Interviewer: The target is a toxin from Serratia: MKQTEMPAFRLTPQAQQDLLAIRHFTIEHWGQAQSRRYLEQLREVMQHLADMPEAGKAHFHDLGEEIRSFPYASHRIYYRSRPAGITVLAILHQAMVPHRHLEQQL

The starting binder is a nanobody: EVQLLESGGGEVQPGGSLRLSCAASGFTFSSYSMHWYRQAPGKQREWVSTILTSGLPLYAESVKGRFTISRDNAKNTLYLQMSSLRAEDTAVYYCARSPKNSRVPDVWGQGTLVTVKP

Backbone model:
Amino acid sequence: MKQTEMPAFRLTPQAQQDLLAIRHFTIEHWGQAQSRRYLEQLREVMQHLADMPEAGKAHFHDLGEEIRSFPYASHRIYYRSRPAGITVLAILHQAMVPHRHLEQQL
Amino acid sequence: EVQLLESGGGEVQPGGSLRLSCAASGFTFSSYSMHWYRQAPGKQREWVSTILTSGLPLYAESVKGRFTISRDNAKNTLYLQMSSLRAEDTAVYYCARSPKNSRVPDVWGQGTLVTVKP
């Protein structure tokens, strides 16, 4: 049975680059099979957030647009809501993410 | 008949541990995502944790690192291992299921009370 208008996630160009960097790092350090499994898990998490955008921690900014974040493993997914899901803004390693860099993107 | 029955609630001191169970019957347990929610007195029910059909666990940030969700598909049972309990964890805990293509629960248990007291 085909469904239309299901909640979905979209990736910004920055988030796409983040996933490619994660893929490169994880292949290099864990091998291809573990890298593929981790990326599949990240995609499942992003779909969960598309279905339940309020699951992440809310952040407020000067422009009034709400950015949320959700941690998974060693990364934190940054996103905002949209009418039919979420837009993923960045996927950053938790130890390597100063708040200033994310806030500068707003 | 689809049923979810929670158990394992009780009173515990801060820093203590409890393990909640949810016995499922009347459906193919392994085909559903399973959830824990909780409701403190005077507050809205809030999401706590989900385990997907793939076995991937997800946690609200307030409980991550302290709670562990798991499922045993052979026993049709969902678990929540709670540790490092705090006063703000006091609530009625509910087991819920959702279809694979939806995170919106369609069946709820009756709840089990967890009280963290000084």
């Amino acid at each position: 049975m085909k469904q239309t208008e299901m909640p979905a996630f979209r990736l910004t160009p920055q988030a796409q680059q983040d996933l490619l960097a994660i893929r490169h790092f994880t292949i290099e350090h864990w091998g291809q099979a573990q890298s593929r499994r981790y990326l599949e898990q990240l995609r499942e998490v992003m779909q969960h957030l598309a279905d339940m955008p309020e699951a992440g921690k809310a952040h407020f900014h000067d422009l009034g647009e709400e950015i949320r974040s959700f941690p998974y493993a060693s990364h934190r997914i940054y996103y905002r809501s949209r009418p039919a899901g979420i837009t993923v803004l960045a996927i950053l390693h938790q130890a390597m993410v100063p708040h200033r860099h994310l806030e500068q993107q707003l | 008949e689809v049923q979810l029955l929670e158990s394992g609630g009780g009173e515990v001191q801060p820093g203590g541990s409890l393990r909640l169970s949810c016995a499922a019957s009347g459906f193919t347990f392994s085909s559903y995502s399973m959830h824990w929610y909780r409701q403190a007195p005077g507050k809205q029910r809030e999401w706590v944790s989900t385990i997907l059909t793939s076995g991937l666990p997800l946690y609200a940030e307030s409980v991550k690192g302290r709670f562990t969700i798991s499922r045993d598909n052979a026993k049709n049972t969902l678990y929540l291992q709670m540790s490092s309990l705090r006063a703000e964890d006091t609530a009625v805990y509910y087991c819920a299921r959702s279809p694979k293509n939806s995170r919106v629960p369609d069946v709820w248990g009756q709840g089990t009370l967890v009280t963290v007291k000084p």

All structures and binding outcomes here are a model's predictions, not laboratory measurements.

Numbering each chain sequentially, how does L56Y+P57A in the binder's CDR2 fare?

Designer: It scores below the start. Neither design has a reliably modelled position on the target, so contacts cannot explain the difference.

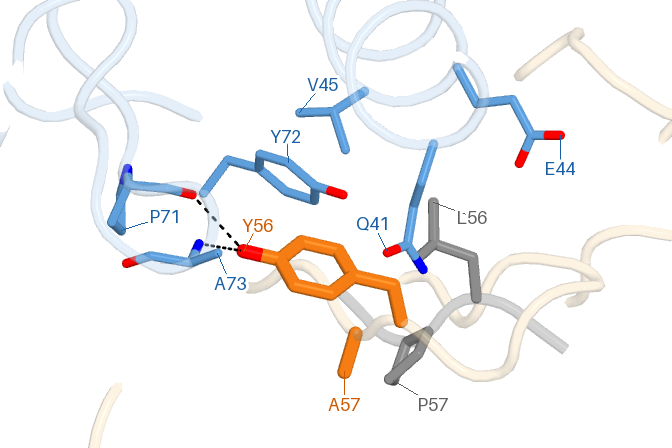
L56Y+P57A near target E44, P71 and Y72, with old side chains gray, new ones orange and target residues blue. Here and below, any dashes link polar atoms that lie close in one sampled model; the text goes by what most predictions agree on, which may be fewer bonds.

Interviewer: What about S54D+R103K, spanning CDR2 and CDR3?

Designer: This variant is a poorer predicted binder than the start. It adds an acid and exchanges one basic side chain for another, but its placement is too uncertain to interpret.

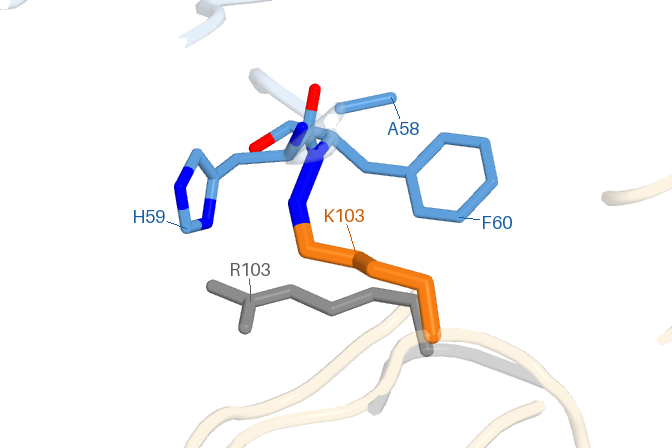
R103K near target A58, H59 and F60, with the old binder overlaid on the new pose.

Interviewer: And L58I+N101G+V104T, in the same two loops?

Designer: The calculation disfavors it relative to the start. There is again no dependable interface, and the three effects cannot be separated.

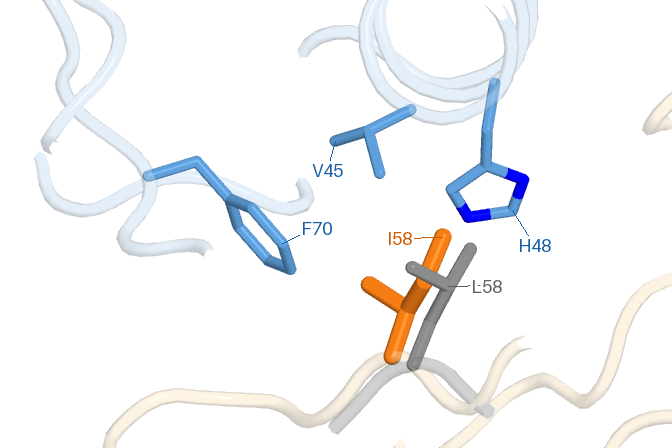
L58I beside target V45, H48 and F70.

Interviewer: What does L56W+Y59L+R103P do?

Designer: It is predicted to weaken binding, so the start remains the running best. Tryptophan adds bulk and proline restricts the backbone, but without a trustworthy pose the cause stays open.

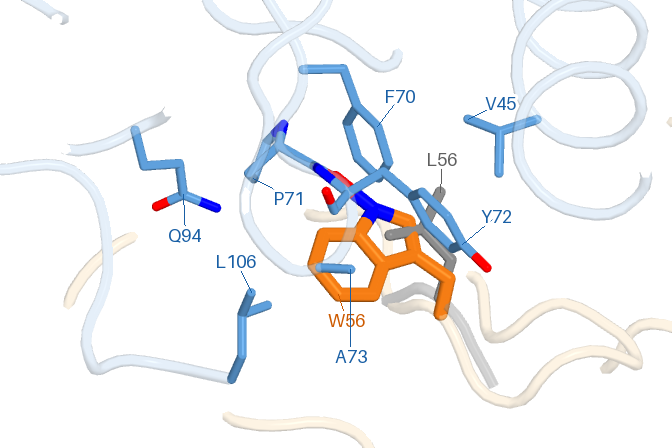
L56W near target F70, P71 and Y72, with the old binder overlaid on the new pose.

Interviewer: How does S33K in CDR1 compare?

Designer: It scores above the start and becomes the running best. The binder now has a well-defined pose, in which its K33 forms a salt bridge with target D51. Lysine supplies reach and charge that serine lacks, which plausibly anchors the complex.

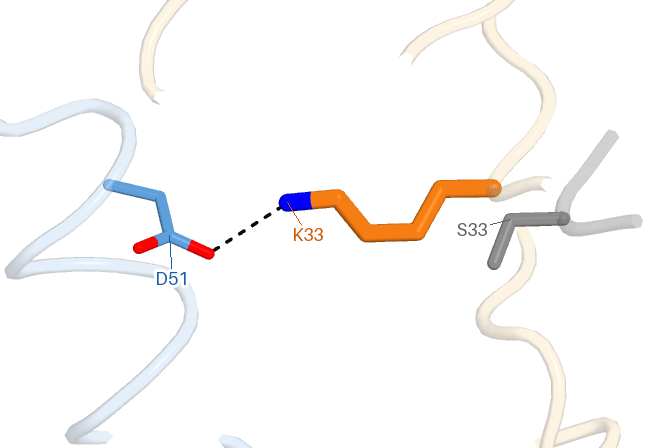
S33K beside target D51.

Interviewer: With K33 kept, what about N101Y in CDR3?

Designer: That is a far poorer predicted binder. Binder N101 rests against target M6, whereas with tyrosine the whole pose becomes uncertain. The ring may be hard to accommodate in this version of the binder.

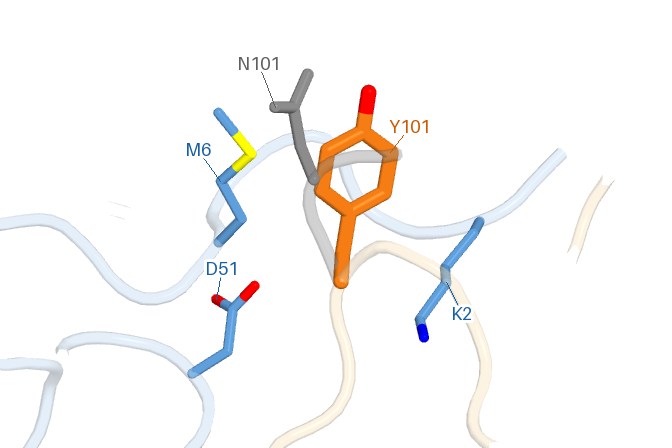
N101Y near target K2, M6 and D51.

Interviewer: And S54G+L58Y+D106P?

Designer: It scores far below the running best and has no settled pose. Beforehand, binder S54 hydrogen-bonds to target E44, binder L58 nestles against target H48, F70 and Y72, and binder D106 makes no lasting contact. Losing the hydroxyl, crowding the aromatic patch or constraining CDR3 could each contribute.

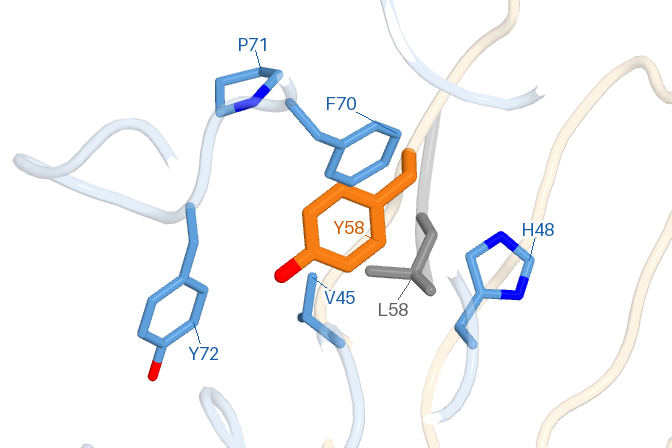
L58Y among target H48, F70 and Y72.

Interviewer: What happens with L52V+L56I in CDR2?

Designer: The pair is predicted to destabilize the complex greatly. In the running best, both leucines lie against target E44, and binder L56 also meets target Q41 and Y72. The variant cannot be placed reliably. Valine and isoleucine branch nearer the backbone, so shape may matter beyond hydrophobicity.

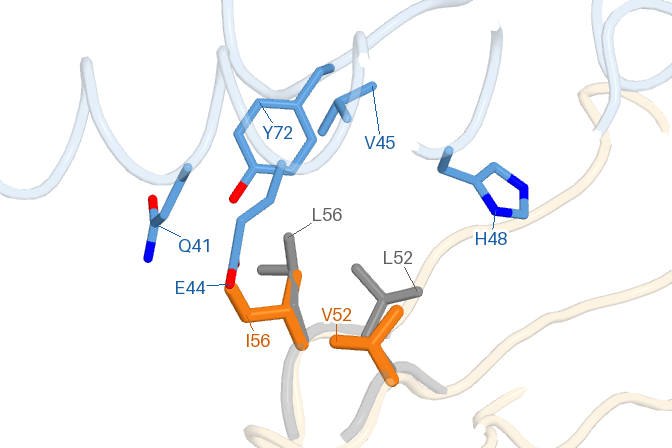
L52V+L56I near target Q41, E44 and Y72, with the variant overlaid on the earlier pose.

Interviewer: How about S102R+R103L in CDR3?

Designer: It is strongly disfavored, and the pose becomes doubtful. Binder S102 only grazes target D51, but binder R103 contacts target P7 and D51 and hydrogen-bonds to the backbone of target P83. Leucine's side chain cannot make such a bond, though the bulk added at 102 may also hurt.

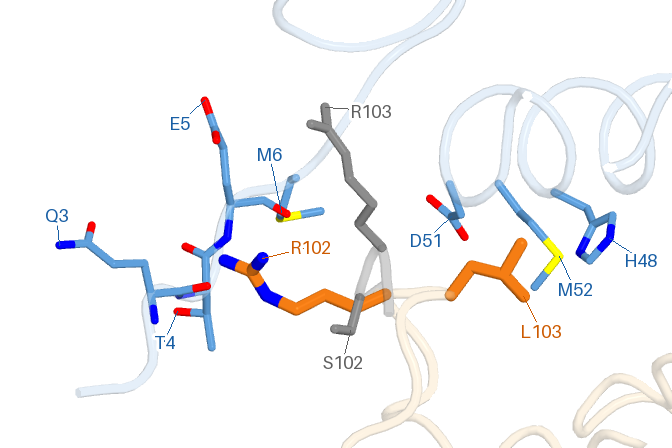
S102R+R103L near target M6, H48 and D51, with the variant overlaid on the earlier pose.

Interviewer: What does N101G do alone?

Designer: It is predicted to strengthen binding and is carried forward with K33. Where asparagine leans on target M6, glycine merely brushes target M6, P7 and D51. Those contacts do not explain the gain; extra backbone freedom might.

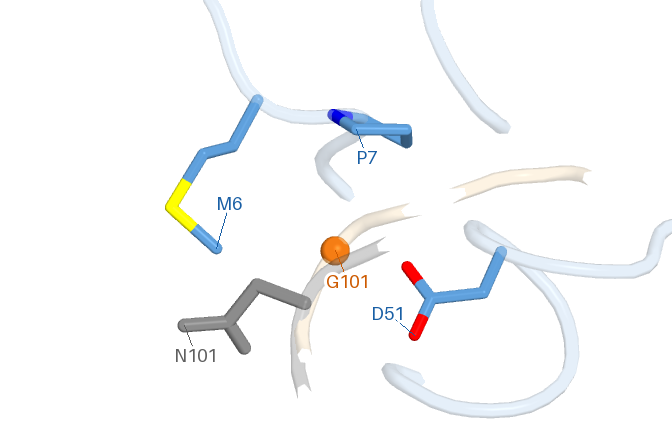
N101G near target M6, P7 and D51.

Interviewer: And L52R+S102G on top of that?

Designer: This is a better predicted binder and the new running best. Binder L52 only skims target E44 and H48, while R52 lies along E44 and forms a salt bridge with it. Binder position 102 loses its faint contact with target D51, and framework W47 gains packing against target H48. The charge pairing is a likely contributor, though it is not isolated.

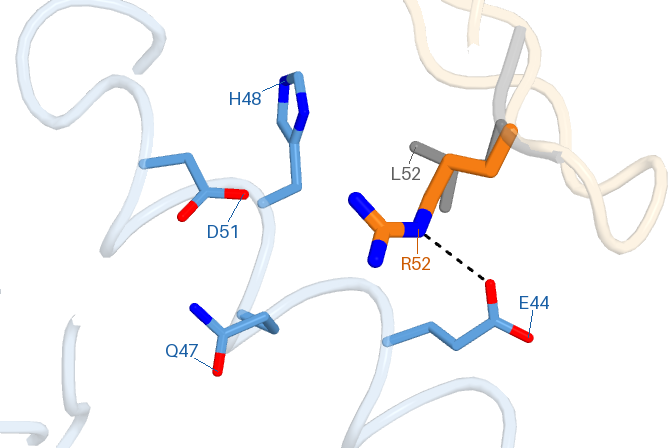
L52R near target E44, Q47, H48 and D51.

Interviewer: What comes of K33S+R52L?

Designer: It scores far below the running best. The salt bridges to target D51 and E44 both disappear: serine makes no lasting contact, and leucine hardly reaches target E44 and H48. Binder L56 also leaves E44. This suggests that the target's acids need positive partners.

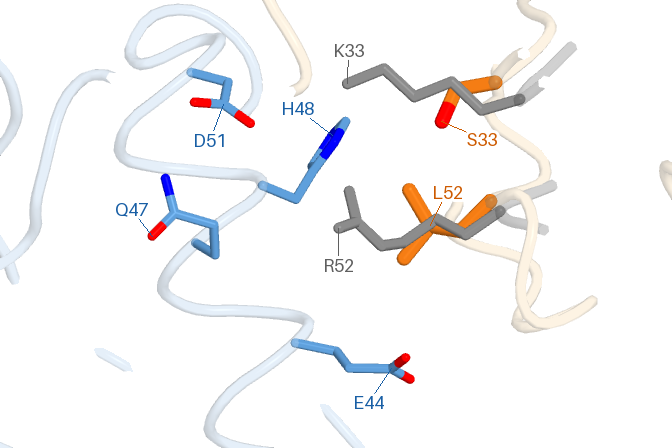
K33S+R52L near target E44, H48 and D51.

Interviewer: How does K33H+G101Y fare?

Designer: The calculation favors it, and both substitutions are kept. Binder H33 gives up the salt bridge and only grazes target D51, while binder Y101 packs against target M6, where glycine had no persistent contact. Binder R52 now meets target H48 and bridges both E44 and D51, perhaps covering for the lysine. Tyrosine at 101 was strongly disfavored earlier, so its effect seems to depend on the surrounding residues.

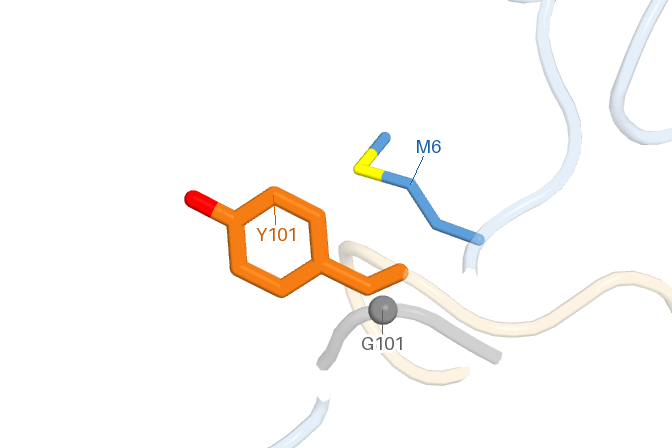
G101Y beside target M6.

Interviewer: What about R52L+K100E+G102S?

Designer: It is predicted to weaken binding sharply. Binder L52 still touches target E44, but both of that position's salt bridges vanish. Binder S54, L58 and Y101 lose their respective contacts with target E44, F70 and M6. Binder L56 picks up target Q41, and binder R103 gains target H48 and a salt bridge to D51, apparently without compensating. Contacts at binder positions 100 and 102 are unchanged.

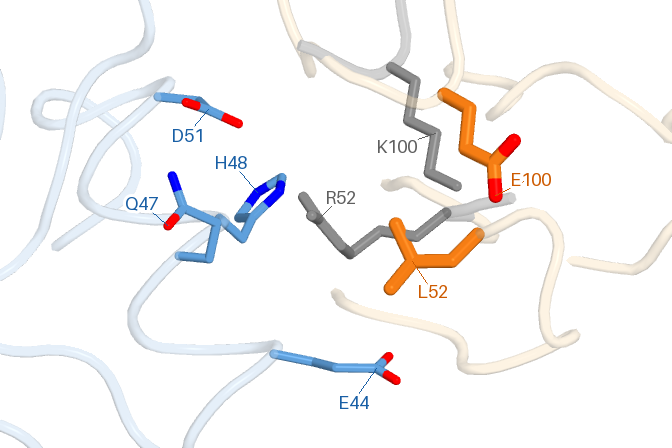
R52L+K100E with target E44, Q47, H48 and D51.

Interviewer: And R52L+G102S, leaving K100 alone?

Designer: It too is a far poorer predicted binder than the running best, so the drop does not require K100E. Binder L52 scarcely reaches target E44, and position 102 still just brushes target D51. Binder S54 and L56 lose target E44, and binder L58 loses target F70. Binder R103 now meets target H48 and bridges both acids, suggesting that charge supplied from elsewhere cannot replace R52.

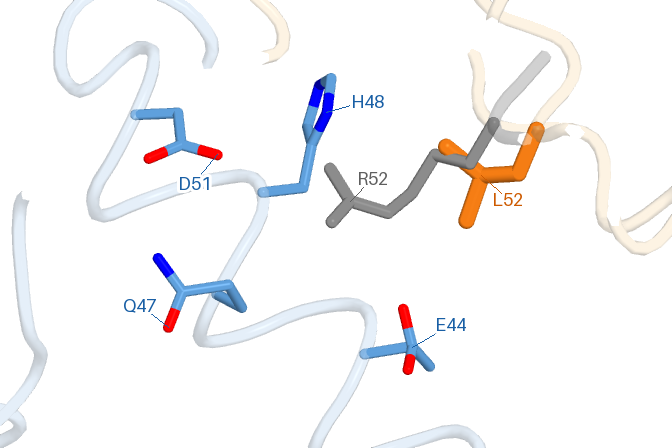
R52L near target E44, Q47, H48 and D51.

Interviewer: What does K100E+G102S+P105L in CDR3 do?

Designer: It is predicted to stabilize the complex and becomes the running best. Binder positions 100 and 105 have no stable target contact before or after, and S102 adds only a light touch on target P7 to that on D51. However, binder Y101 gains target Q47, and binder R103 gains hydrogen bonds to the target backbone at A50 and R82, so the loop may sit differently. G102S is tolerated here, which points to R52L as the likelier cause of the previous two drops.

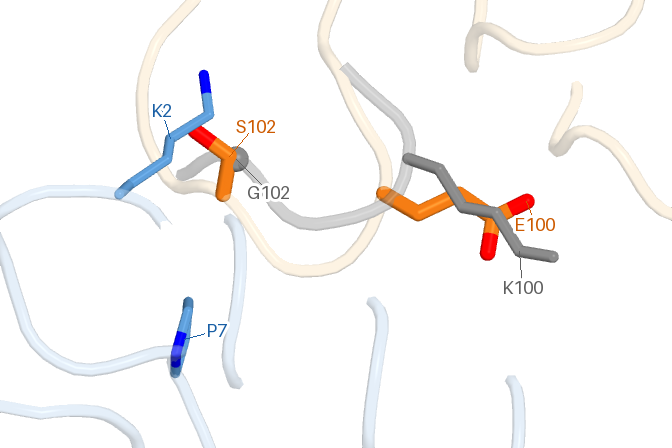
K100E+G102S with target K2 and P7.

Interviewer: Which design ranks highest overall?

Designer: That last variant: EVQLLESGGGEVQPGGSLRLSCAASGFTFSSYHMHWYRQAPGKQREWVSTIRTSGLPLYAESVKGRFTISRDNAKNTLYLQMSSLRAEDTAVYYCARSPEYSRVLDVWGQGTLVTVKP

It carries S33H+L52R+K100E+N101Y+P105L, scores far above the start and has a confidently predicted interface.

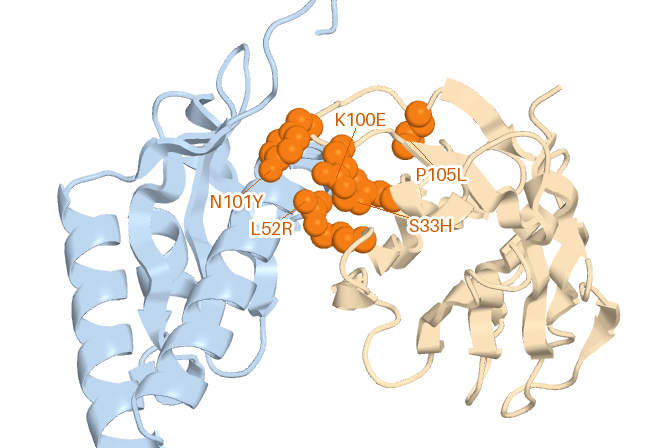
The whole final complex, with the target pale blue, the binder pale orange and side chains that differ from the start as orange spheres.

Interviewer: So what does this target want from a binder?

Designer: The predictions favor a long, positive side chain facing target E44 and D51. Binder R52 fills that role, with the hydroxyl of binder S54 also bonding to E44. Lysine at binder position 33 helps on its own, but histidine is compatible once R52 and Y101 are present.

They also favor hydrophobic cover for target H48, M52, F70 and Y72, provided by binder L56, L58 and W47, with support from H35, Y37 and T50. Framework E61 adds a salt bridge to target R76. In CDR3, the favored design uses arginine at 103 to bond to the target backbone and, depending on context, tyrosine at 101 against target M6 and Q47.

The calculation disfavors every variant that returns R52 to leucine, and every one that replaces binder S54, L56, L58 or R103. Those substitutions always come in groups, so their individual costs are unknown, but the predictions favor keeping all five side chains.